# Editing a minibinder against a bacterial plasmid stabilization protein

The target is a bacterial plasmid stabilization system protein.

Target sequence: MVKAAIEFKPKVIKDLQKIPVNDRECIINKIEAMQDDLQGDVKRLTNFTPEYRLRVGDYRVLFELAEQTIIIYRVKHRSKAYE

Starting binder: NEEEEKIKEIIPVILYIFKKSRRVELIRIYLDNFYIVAERINGIIIATVKSYPNATEEEKEEKRRFYERMKEVHEELVKKGKIKESDIEIILNQ

In silico complex, binder last:
């Protein structure tokens, strides 16, 4: 069984605090679901760092993959996610 | 206060992930001046508050204050019936 880790970069907790509680819970649930072979609305971004985004309603979770770790960089509203 | 609001978000995030997922064994939460490592050990979640390398004395003191508030928030969540005391153990590392 492959062990998994989740990391949250410094801005993520603050990003989450700006988001309504119901949306936060949905976002956390969808992040956890990615542990099952990147389950969810995941897209690889061309020439962008971090390389991936997970779509959760109006929000985008920007992340990287490293071995057995999902590294969450930002959680932003779709209108601001790729700036 | 802003620190308490942050801690009120952190504990539920850790516990929700570990309780829902049997595969996740490690969660790291980076903060500005210190970080938290949460691990599943023998069915118990151990959350350790740690200094970054070369932390200043001010940053270490901020970490200690954060730890004390985290323990208080833990007790509050237990009293409210949101979590069980044994769901998570909070440790100060230095």

All structures and binding effects described here are computed predictions, and none comes from an experiment.

## Mutant 1: tryptophan in place of Ile17, glutamate in place of Ile27

What happens when the binder's first helix gains bulk and its first strand gains a charge?

Prediction: The pair is expected to be strongly deleterious. In the starting design, both isoleucines touch target Phe8, and Ile17 also meets target Ile6 and Ile28. The mutant cannot be placed reliably. Crowding or a buried charge could spoil this hydrophobic patch, so the starting design remains the incumbent, the best so far.

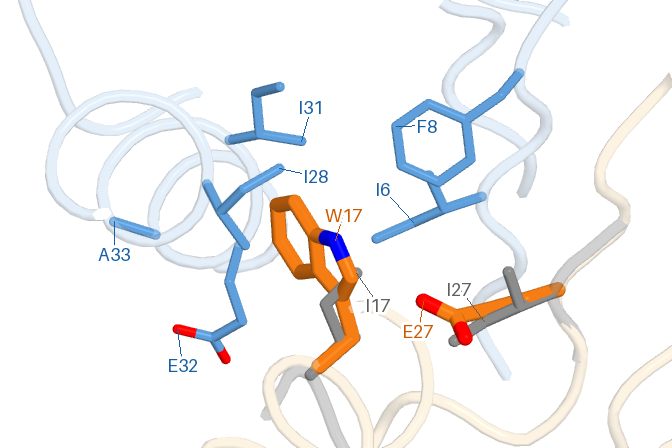
Tryptophan in place of Ile17 and glutamate in place of Ile27, overlaid on the earlier pose, with old side chains gray, new ones orange and target residues, including Ile6, Phe8 and Ile28, blue. In every panel, a dashed line is a polar contact in that particular model; the discussion ignores those that don't recur across predictions.

## Mutant 2: lysine in place of Arg23

Can exchanging one positive loop residue for another matter?

Prediction: Predicted affinity increases greatly, and this mutant becomes the incumbent. Arg23 forms a salt bridge with target Asp36 and a hydrogen bond to the backbone of target Gln35. Lysine keeps the bridge, loses that bond and packs against Asp36. Elsewhere, binder Glu2 pairs with target Lys14, and binder Glu25 gains a hydrogen bond to target Ala4. These modest changes do not clearly explain so large a gain.

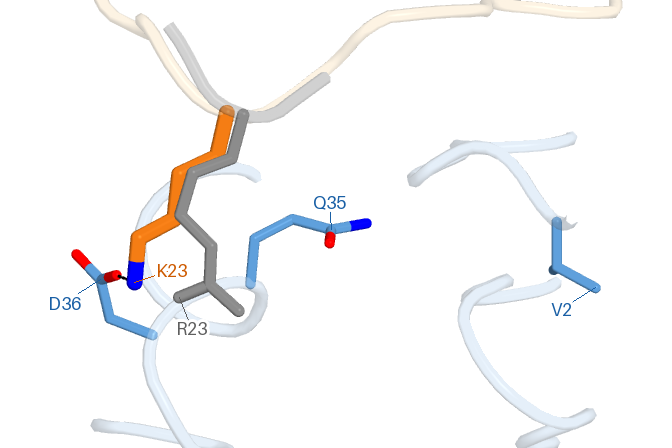
Lysine in place of Arg23, with target Val2, Gln35 and Asp36.

## Mutant 3: leucine in place of Glu9, threonine in place of Val13

How does the first helix fare with one position less polar and another more so?

Prediction: The edits are predicted to boost binding, and both are carried forward. Glu9 touches target Ile13 and Gln17 and pairs with Arg24; leucine instead lies against target Leu16 and Gln17. Threonine keeps valine's contact with target Ile28 but leaves Phe8. Binder Asp32 replaces Glu2 as the partner of target Lys14. New nonpolar packing may outweigh the lost bridge to Arg24, though neither edit is tested alone.

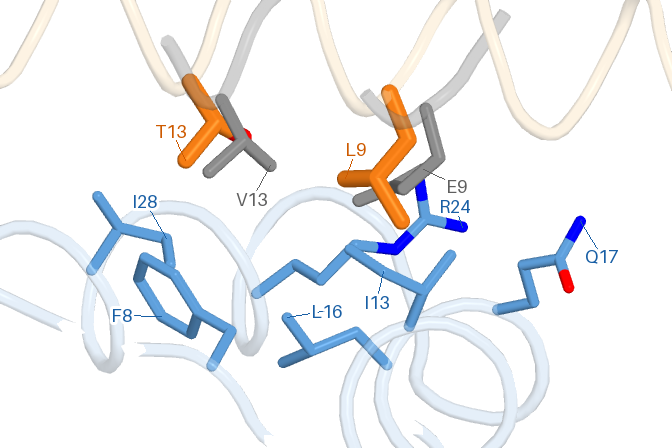
Leucine in place of Glu9 and threonine in place of Val13, with target Phe8, Leu16, Gln17, Arg24 and Ile28.

## Mutant 4: methionine in place of Phe18, leucine in place of Tyr30

Can the binder spare an aromatic ring from both helix and strand?

Prediction: Modelled affinity decreases sharply. Position 18 has no steady target contact either way. Leu30 keeps tyrosine's backbone hydrogen bond to target Phe8 but no longer reaches target Lys9 and Pro10. That lost surface is a plausible cause, although Phe18 might matter to the binder's own fold.

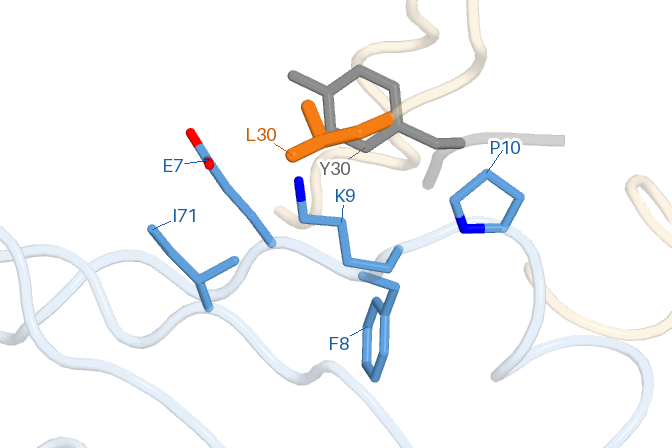
Leucine in place of Tyr30, with target Glu7, Phe8, Lys9 and Pro10.

## Mutant 5: valine in place of Arg28, tyrosine in place of Leu31

What about a shorter side chain on the strand and a larger one in the following loop?

Prediction: This combination is predicted to be very harmful. Valine gives up arginine's salt bridge with target Glu7 and its backbone hydrogen bond to target Ile6. Position 31 moves from target Ile13 to Pro10, and the helix loses contacts too. Either edit could be responsible.

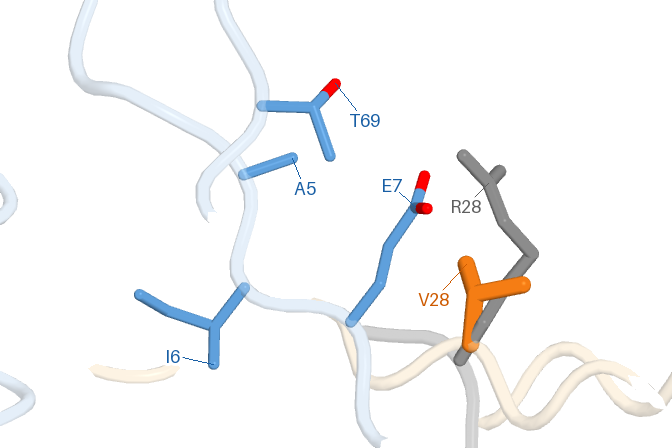
Valine in place of Arg28, with target Ala5, Ile6, Glu7 and Thr69.

## Mutant 6: lysine in place of Leu9, phenylalanine in place of Leu26

What if a helix leucine becomes charged and a strand leucine aromatic?

Prediction: The edits are expected to diminish binding severely. In the incumbent, Leu9 rests against target Leu16 and Gln17, while Leu26 covers target Ala5 and pairs its backbone with Ala4 and Ile6. No dependable complex emerges for the mutant. Lysine may be repelled by nearby target Arg24, or the ring may disturb strand pairing.

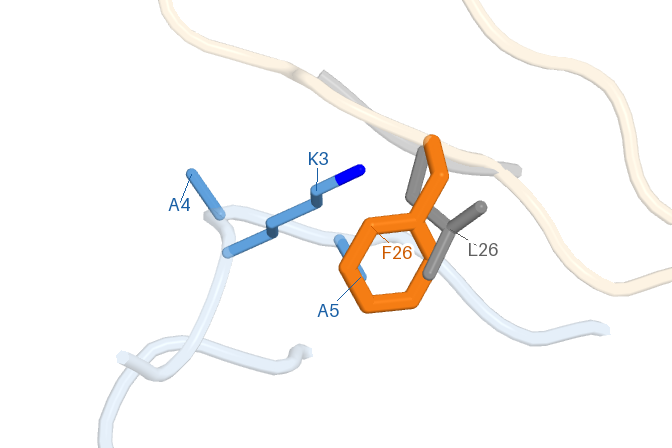
Phenylalanine in place of Leu26, overlaid on the earlier pose, with target Lys3, Ala4 and Ala5.

## Mutant 7: phenylalanine in place of Leu26, leucine in place of Ile29

How does the same ring fare alongside a conservative strand edit?

Prediction: Computed affinity again decreases steeply. Ile29 lies against target Phe8 and Ile13 in the incumbent, but the mutant's binding position is uncertain. The shared edit suggests that phenylalanine fits poorly over target Ala5, without clearing either accompanying edit.

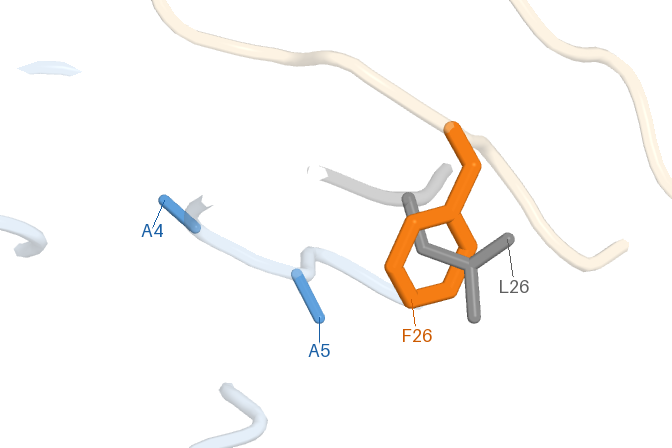
Phenylalanine in place of Leu26, with target Ala4 and Ala5.

## Mutant 8: tyrosine in place of Lys6, arginine in place of Tyr52

What follows when the helix trades a charge for a ring and a later loop does the reverse?

Prediction: A strongly deleterious effect is predicted. Lys6 leans on target Ile13, whereas Tyr52 only grazes target Pro10. The mutant has no trustworthy docked structure, and the original contacts do not explain the loss.

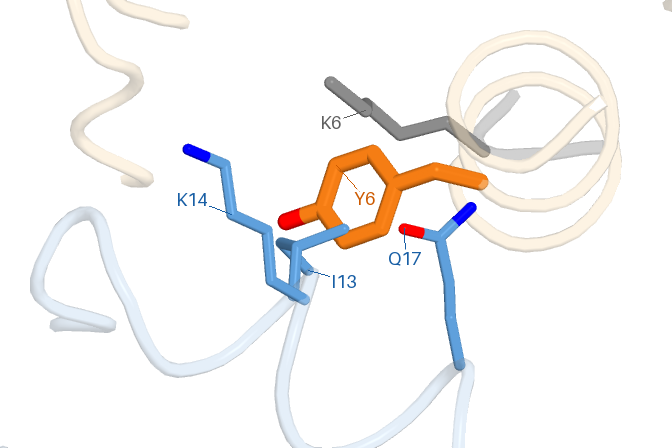
Tyrosine in place of Lys6, overlaid on the earlier pose, with target Ile13, Lys14 and Gln17.

## Mutant 9: glutamine in place of Val24, tyrosine in place of Leu31

Do the loops flanking the strand suit larger, more polar residues?

Prediction: Together these edits are predicted to diminish binding greatly. Val24 sits against target Ile6 and Gln35, and Leu31 against target Ile13; their replacements cannot be located with confidence. Compact aliphatic groups may suit those target isoleucines better.

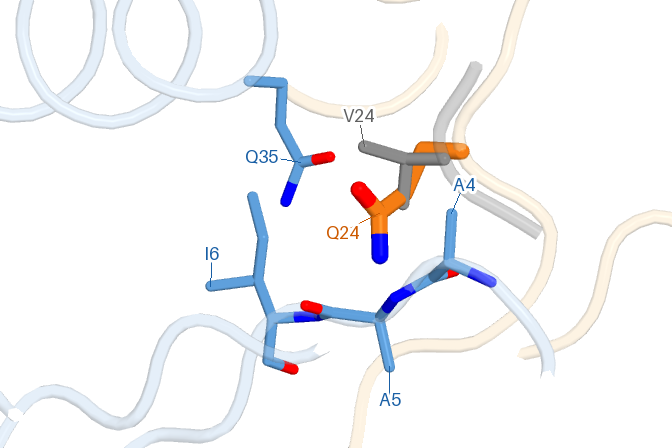
Glutamine in place of Val24, overlaid on the earlier pose, with target Ala4, Ile6 and Gln35.

## Mutant 10: aspartate in place of Glu5, glutamate in place of Asp32

Does side-chain length count when charge stays the same?

Prediction: Expected affinity decreases by a wide margin. Helix position 5 just brushes target Gln17 with either residue. In the loop, Asp32 forms a salt bridge with target Lys14, while the longer glutamate finds no steady partner. The bridge may depend on exact reach, though the edits are not separated.

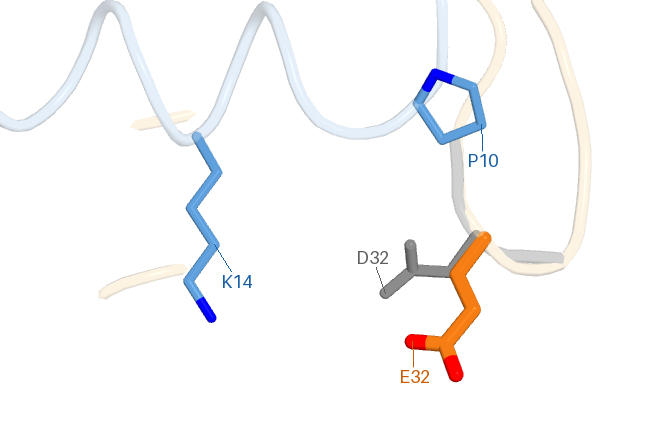
Glutamate in place of Asp32, with target Pro10 and Lys14.

## Mutant 11: isoleucine in place of Tyr16, glutamine in place of Glu25

What comes of trimming a helix residue and neutralizing a loop residue?

Prediction: The pair is predicted to be beneficial, giving a new incumbent. Ile16 keeps contact with target Ile28 but loses tyrosine's hydrogen bond to Asn29. Gln25 retains the backbone bond to target Ala4 and leaves Lys3. Binder Ile17 now reaches target Glu32, and binder Lys23 trades its bridge with target Asp36 for packing against Val2. Better nonpolar fit may compensate for the polar losses.

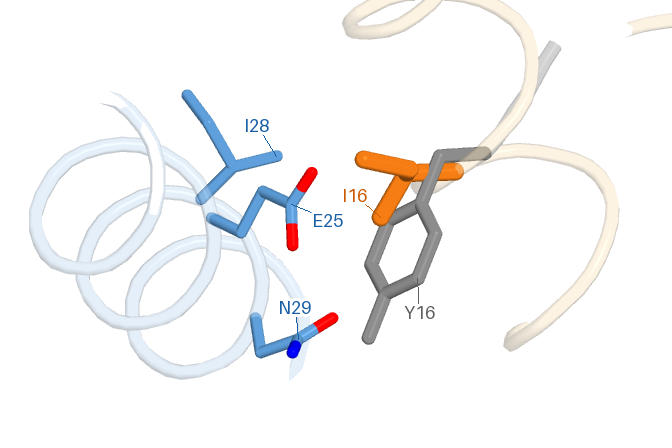
Isoleucine in place of Tyr16, with target Glu25, Ile28 and Asn29.

## Mutant 12: arginine in place of Lys20, leucine in place of Ile27

Will like-for-like edits in helix and strand register?

Prediction: The mutant is predicted to be neutral, so the incumbent stays. Lys20 packs against target Asn29 and Glu32, which arginine only skims. Leu27 keeps isoleucine's contact with target Phe8 and adds Ile6. Small gains and losses may cancel.

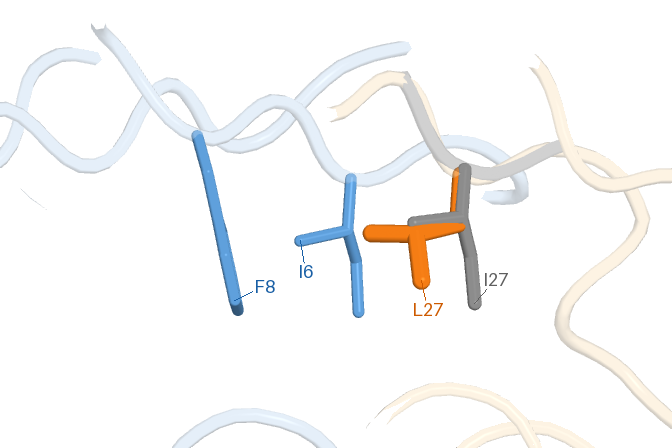
Leucine in place of Ile27, with target Ile6 and Phe8.

## Mutant 13: leucine in place of both Lys6 and Tyr30

How does leucine serve early in the helix and at the strand's end?

Prediction: A large decrease in affinity is predicted. Position 6 keeps target Ile13 but exchanges Gln17 for Pro10. Leu30 again loses target Lys9 and Pro10. The binder also shifts, drawing its Leu9 away from target Leu16 and Arg24. The parallel with mutant 4 suggests that the tyrosine ring matters.

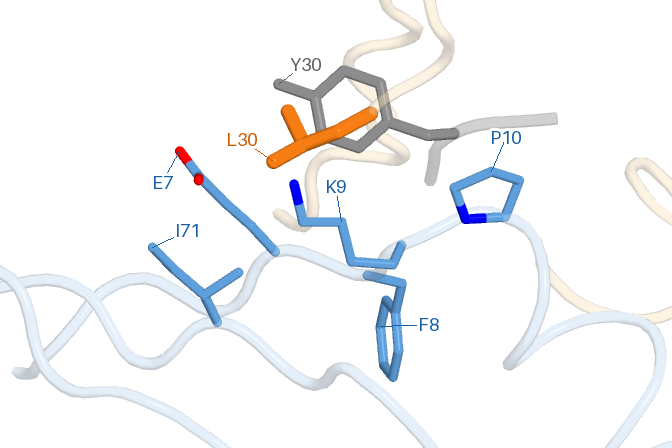
Leucine in place of Tyr30, with target Glu7, Phe8, Lys9 and Pro10.

## Mutant 14: tyrosine in place of Ile27, leucine in place of Tyr30

Can the strand carry its tyrosine at another position?

Prediction: The move is expected to be highly harmful. It removes the ring covering target Lys9 and Pro10 and adds one where Ile27 meets target Phe8. No reliable arrangement results, so crowding at position 27 is only a possibility, especially as every mutant with Leu30 has fared poorly.

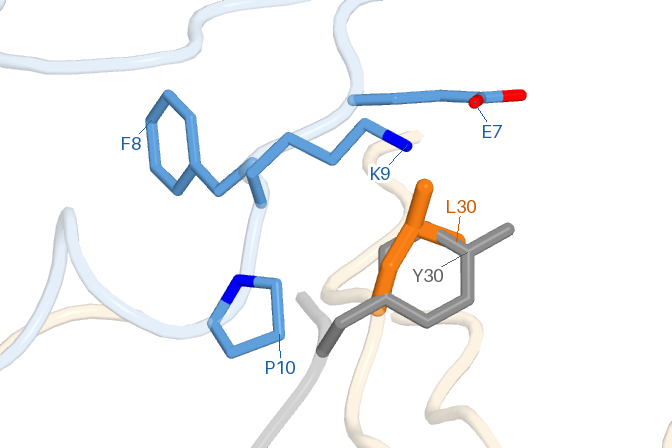
Leucine in place of Tyr30, beside target Glu7 through Pro10.

## Mutant 15: lysine in place of Leu9, alanine in place of Val24

What if a positive charge on the helix accompanies a smaller loop residue?

Prediction: These edits are predicted to diminish binding drastically. The incumbent's Leu9 touches target Leu16, Gln17 and Arg24, and its Val24 touches target Gln35. The mutant's placement is unresolved. As in mutant 6, lysine near an arginine may be unfavorable, and alanine may be too short to replace valine's packing.

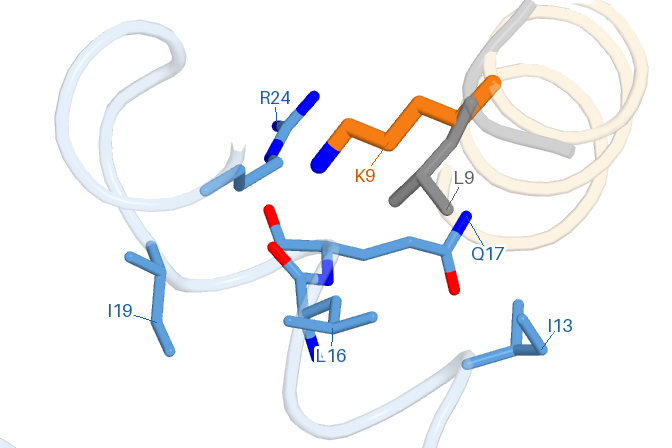
Lysine in place of Leu9, overlaid on the earlier pose, with target Leu16, Gln17 and Arg24.

## Mutant 16: valine in place of Ile27, lysine in place of Arg28

Can neighboring strand residues shrink while keeping their character?

Prediction: The edits are predicted to be harmless, but bring no clear gain and are not kept. Val27 still touches target Phe8. Lys28 loses the salt bridge to target Glu7 yet keeps the backbone bonds to Ile6 and Phe8. Set beside mutant 5, this suggests that the bridge is dispensable and that strand pairing may matter more.

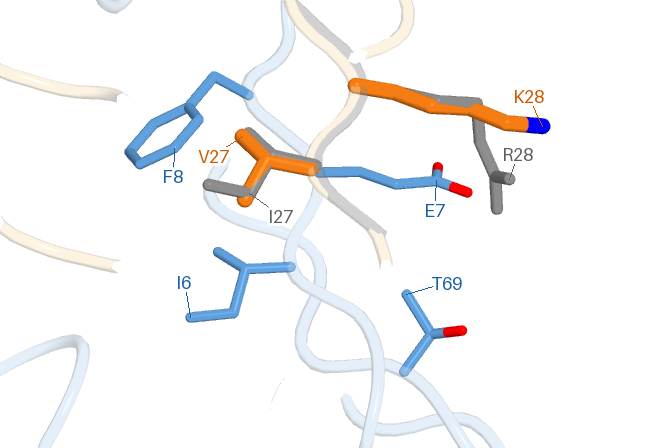
Valine in place of Ile27 and lysine in place of Arg28, with target Ile6, Glu7 and Phe8.

## Mutant 17: methionine in place of Lys6

Does this helix position need its charge?

Prediction: Predicted affinity is essentially unchanged, and the incumbent stands. Methionine keeps lysine's contact with target Ile13 and drops Gln17. A flexible, unbranched chain appears sufficient, whereas tyrosine and leucine, each paired with another edit, fare poorly.

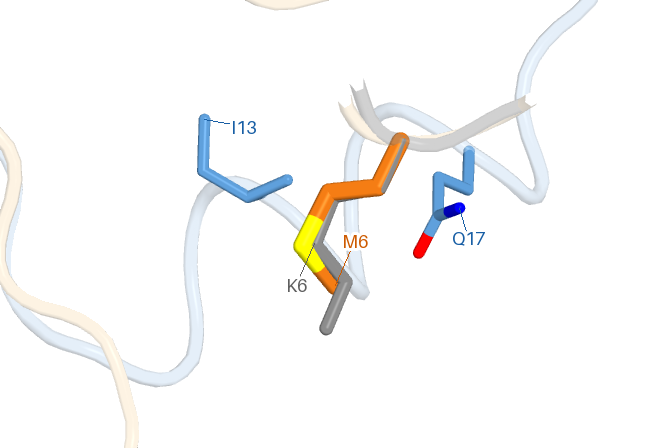
Methionine in place of Lys6, with target Ile13 and Gln17.

## What this target wants from a binder

The best design is mutant 11, with predicted binding far better than the start. It carries leucine in place of Glu9, threonine in place of Val13, isoleucine in place of Tyr16, lysine in place of Arg23 and glutamine in place of Glu25.

Final binder: NEEEEKIKLIIPTILIIFKKSRKVQLIRIYLDNFYIVAERINGIIIATVKSYPNATEEEKEEKRRFYERMKEVHEELVKKGKIKESDIEIILNQ

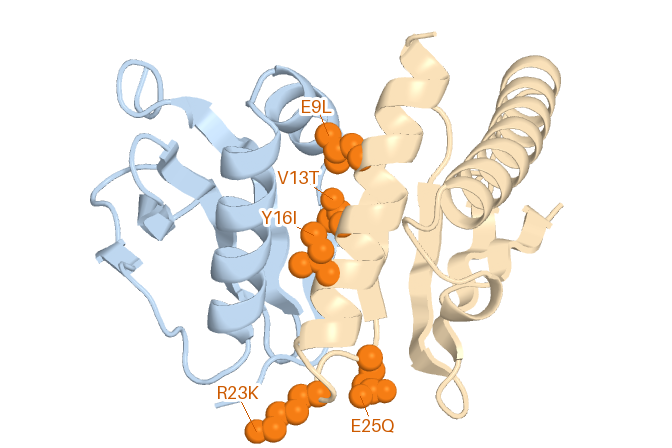
The final complex, with the target pale blue, the binder pale orange and side chains that differ from the start as orange spheres.

The predictions favor a binder strand whose residues 26, 28 and 30 pair with the backbone of target Ala4, Ile6 and Phe8. They favor leucine at 26, an aliphatic residue at 27, arginine or lysine at 28, and tyrosine at 30 to cover target Lys9 and Pro10.

Along the binder's helix, they favor largely nonpolar packing: Leu9 against target Leu16, and Thr13, Ile16 and Ile17 around target Ile28, with lysine or methionine at 6. In the binder's loops, they favor Val24, Leu31, Asp32 opposite target Lys14, and Lys23, the only gain traced to a single edit.

They disfavor mutants with aromatic rings at binder positions 6, 17, 26, 27 or 31, lysine at 9, glutamate at 27 or 32, glutamine or alanine at 24, or leucine at 30. Each of those warnings comes from paired edits, so the blame on any one residue remains an inference.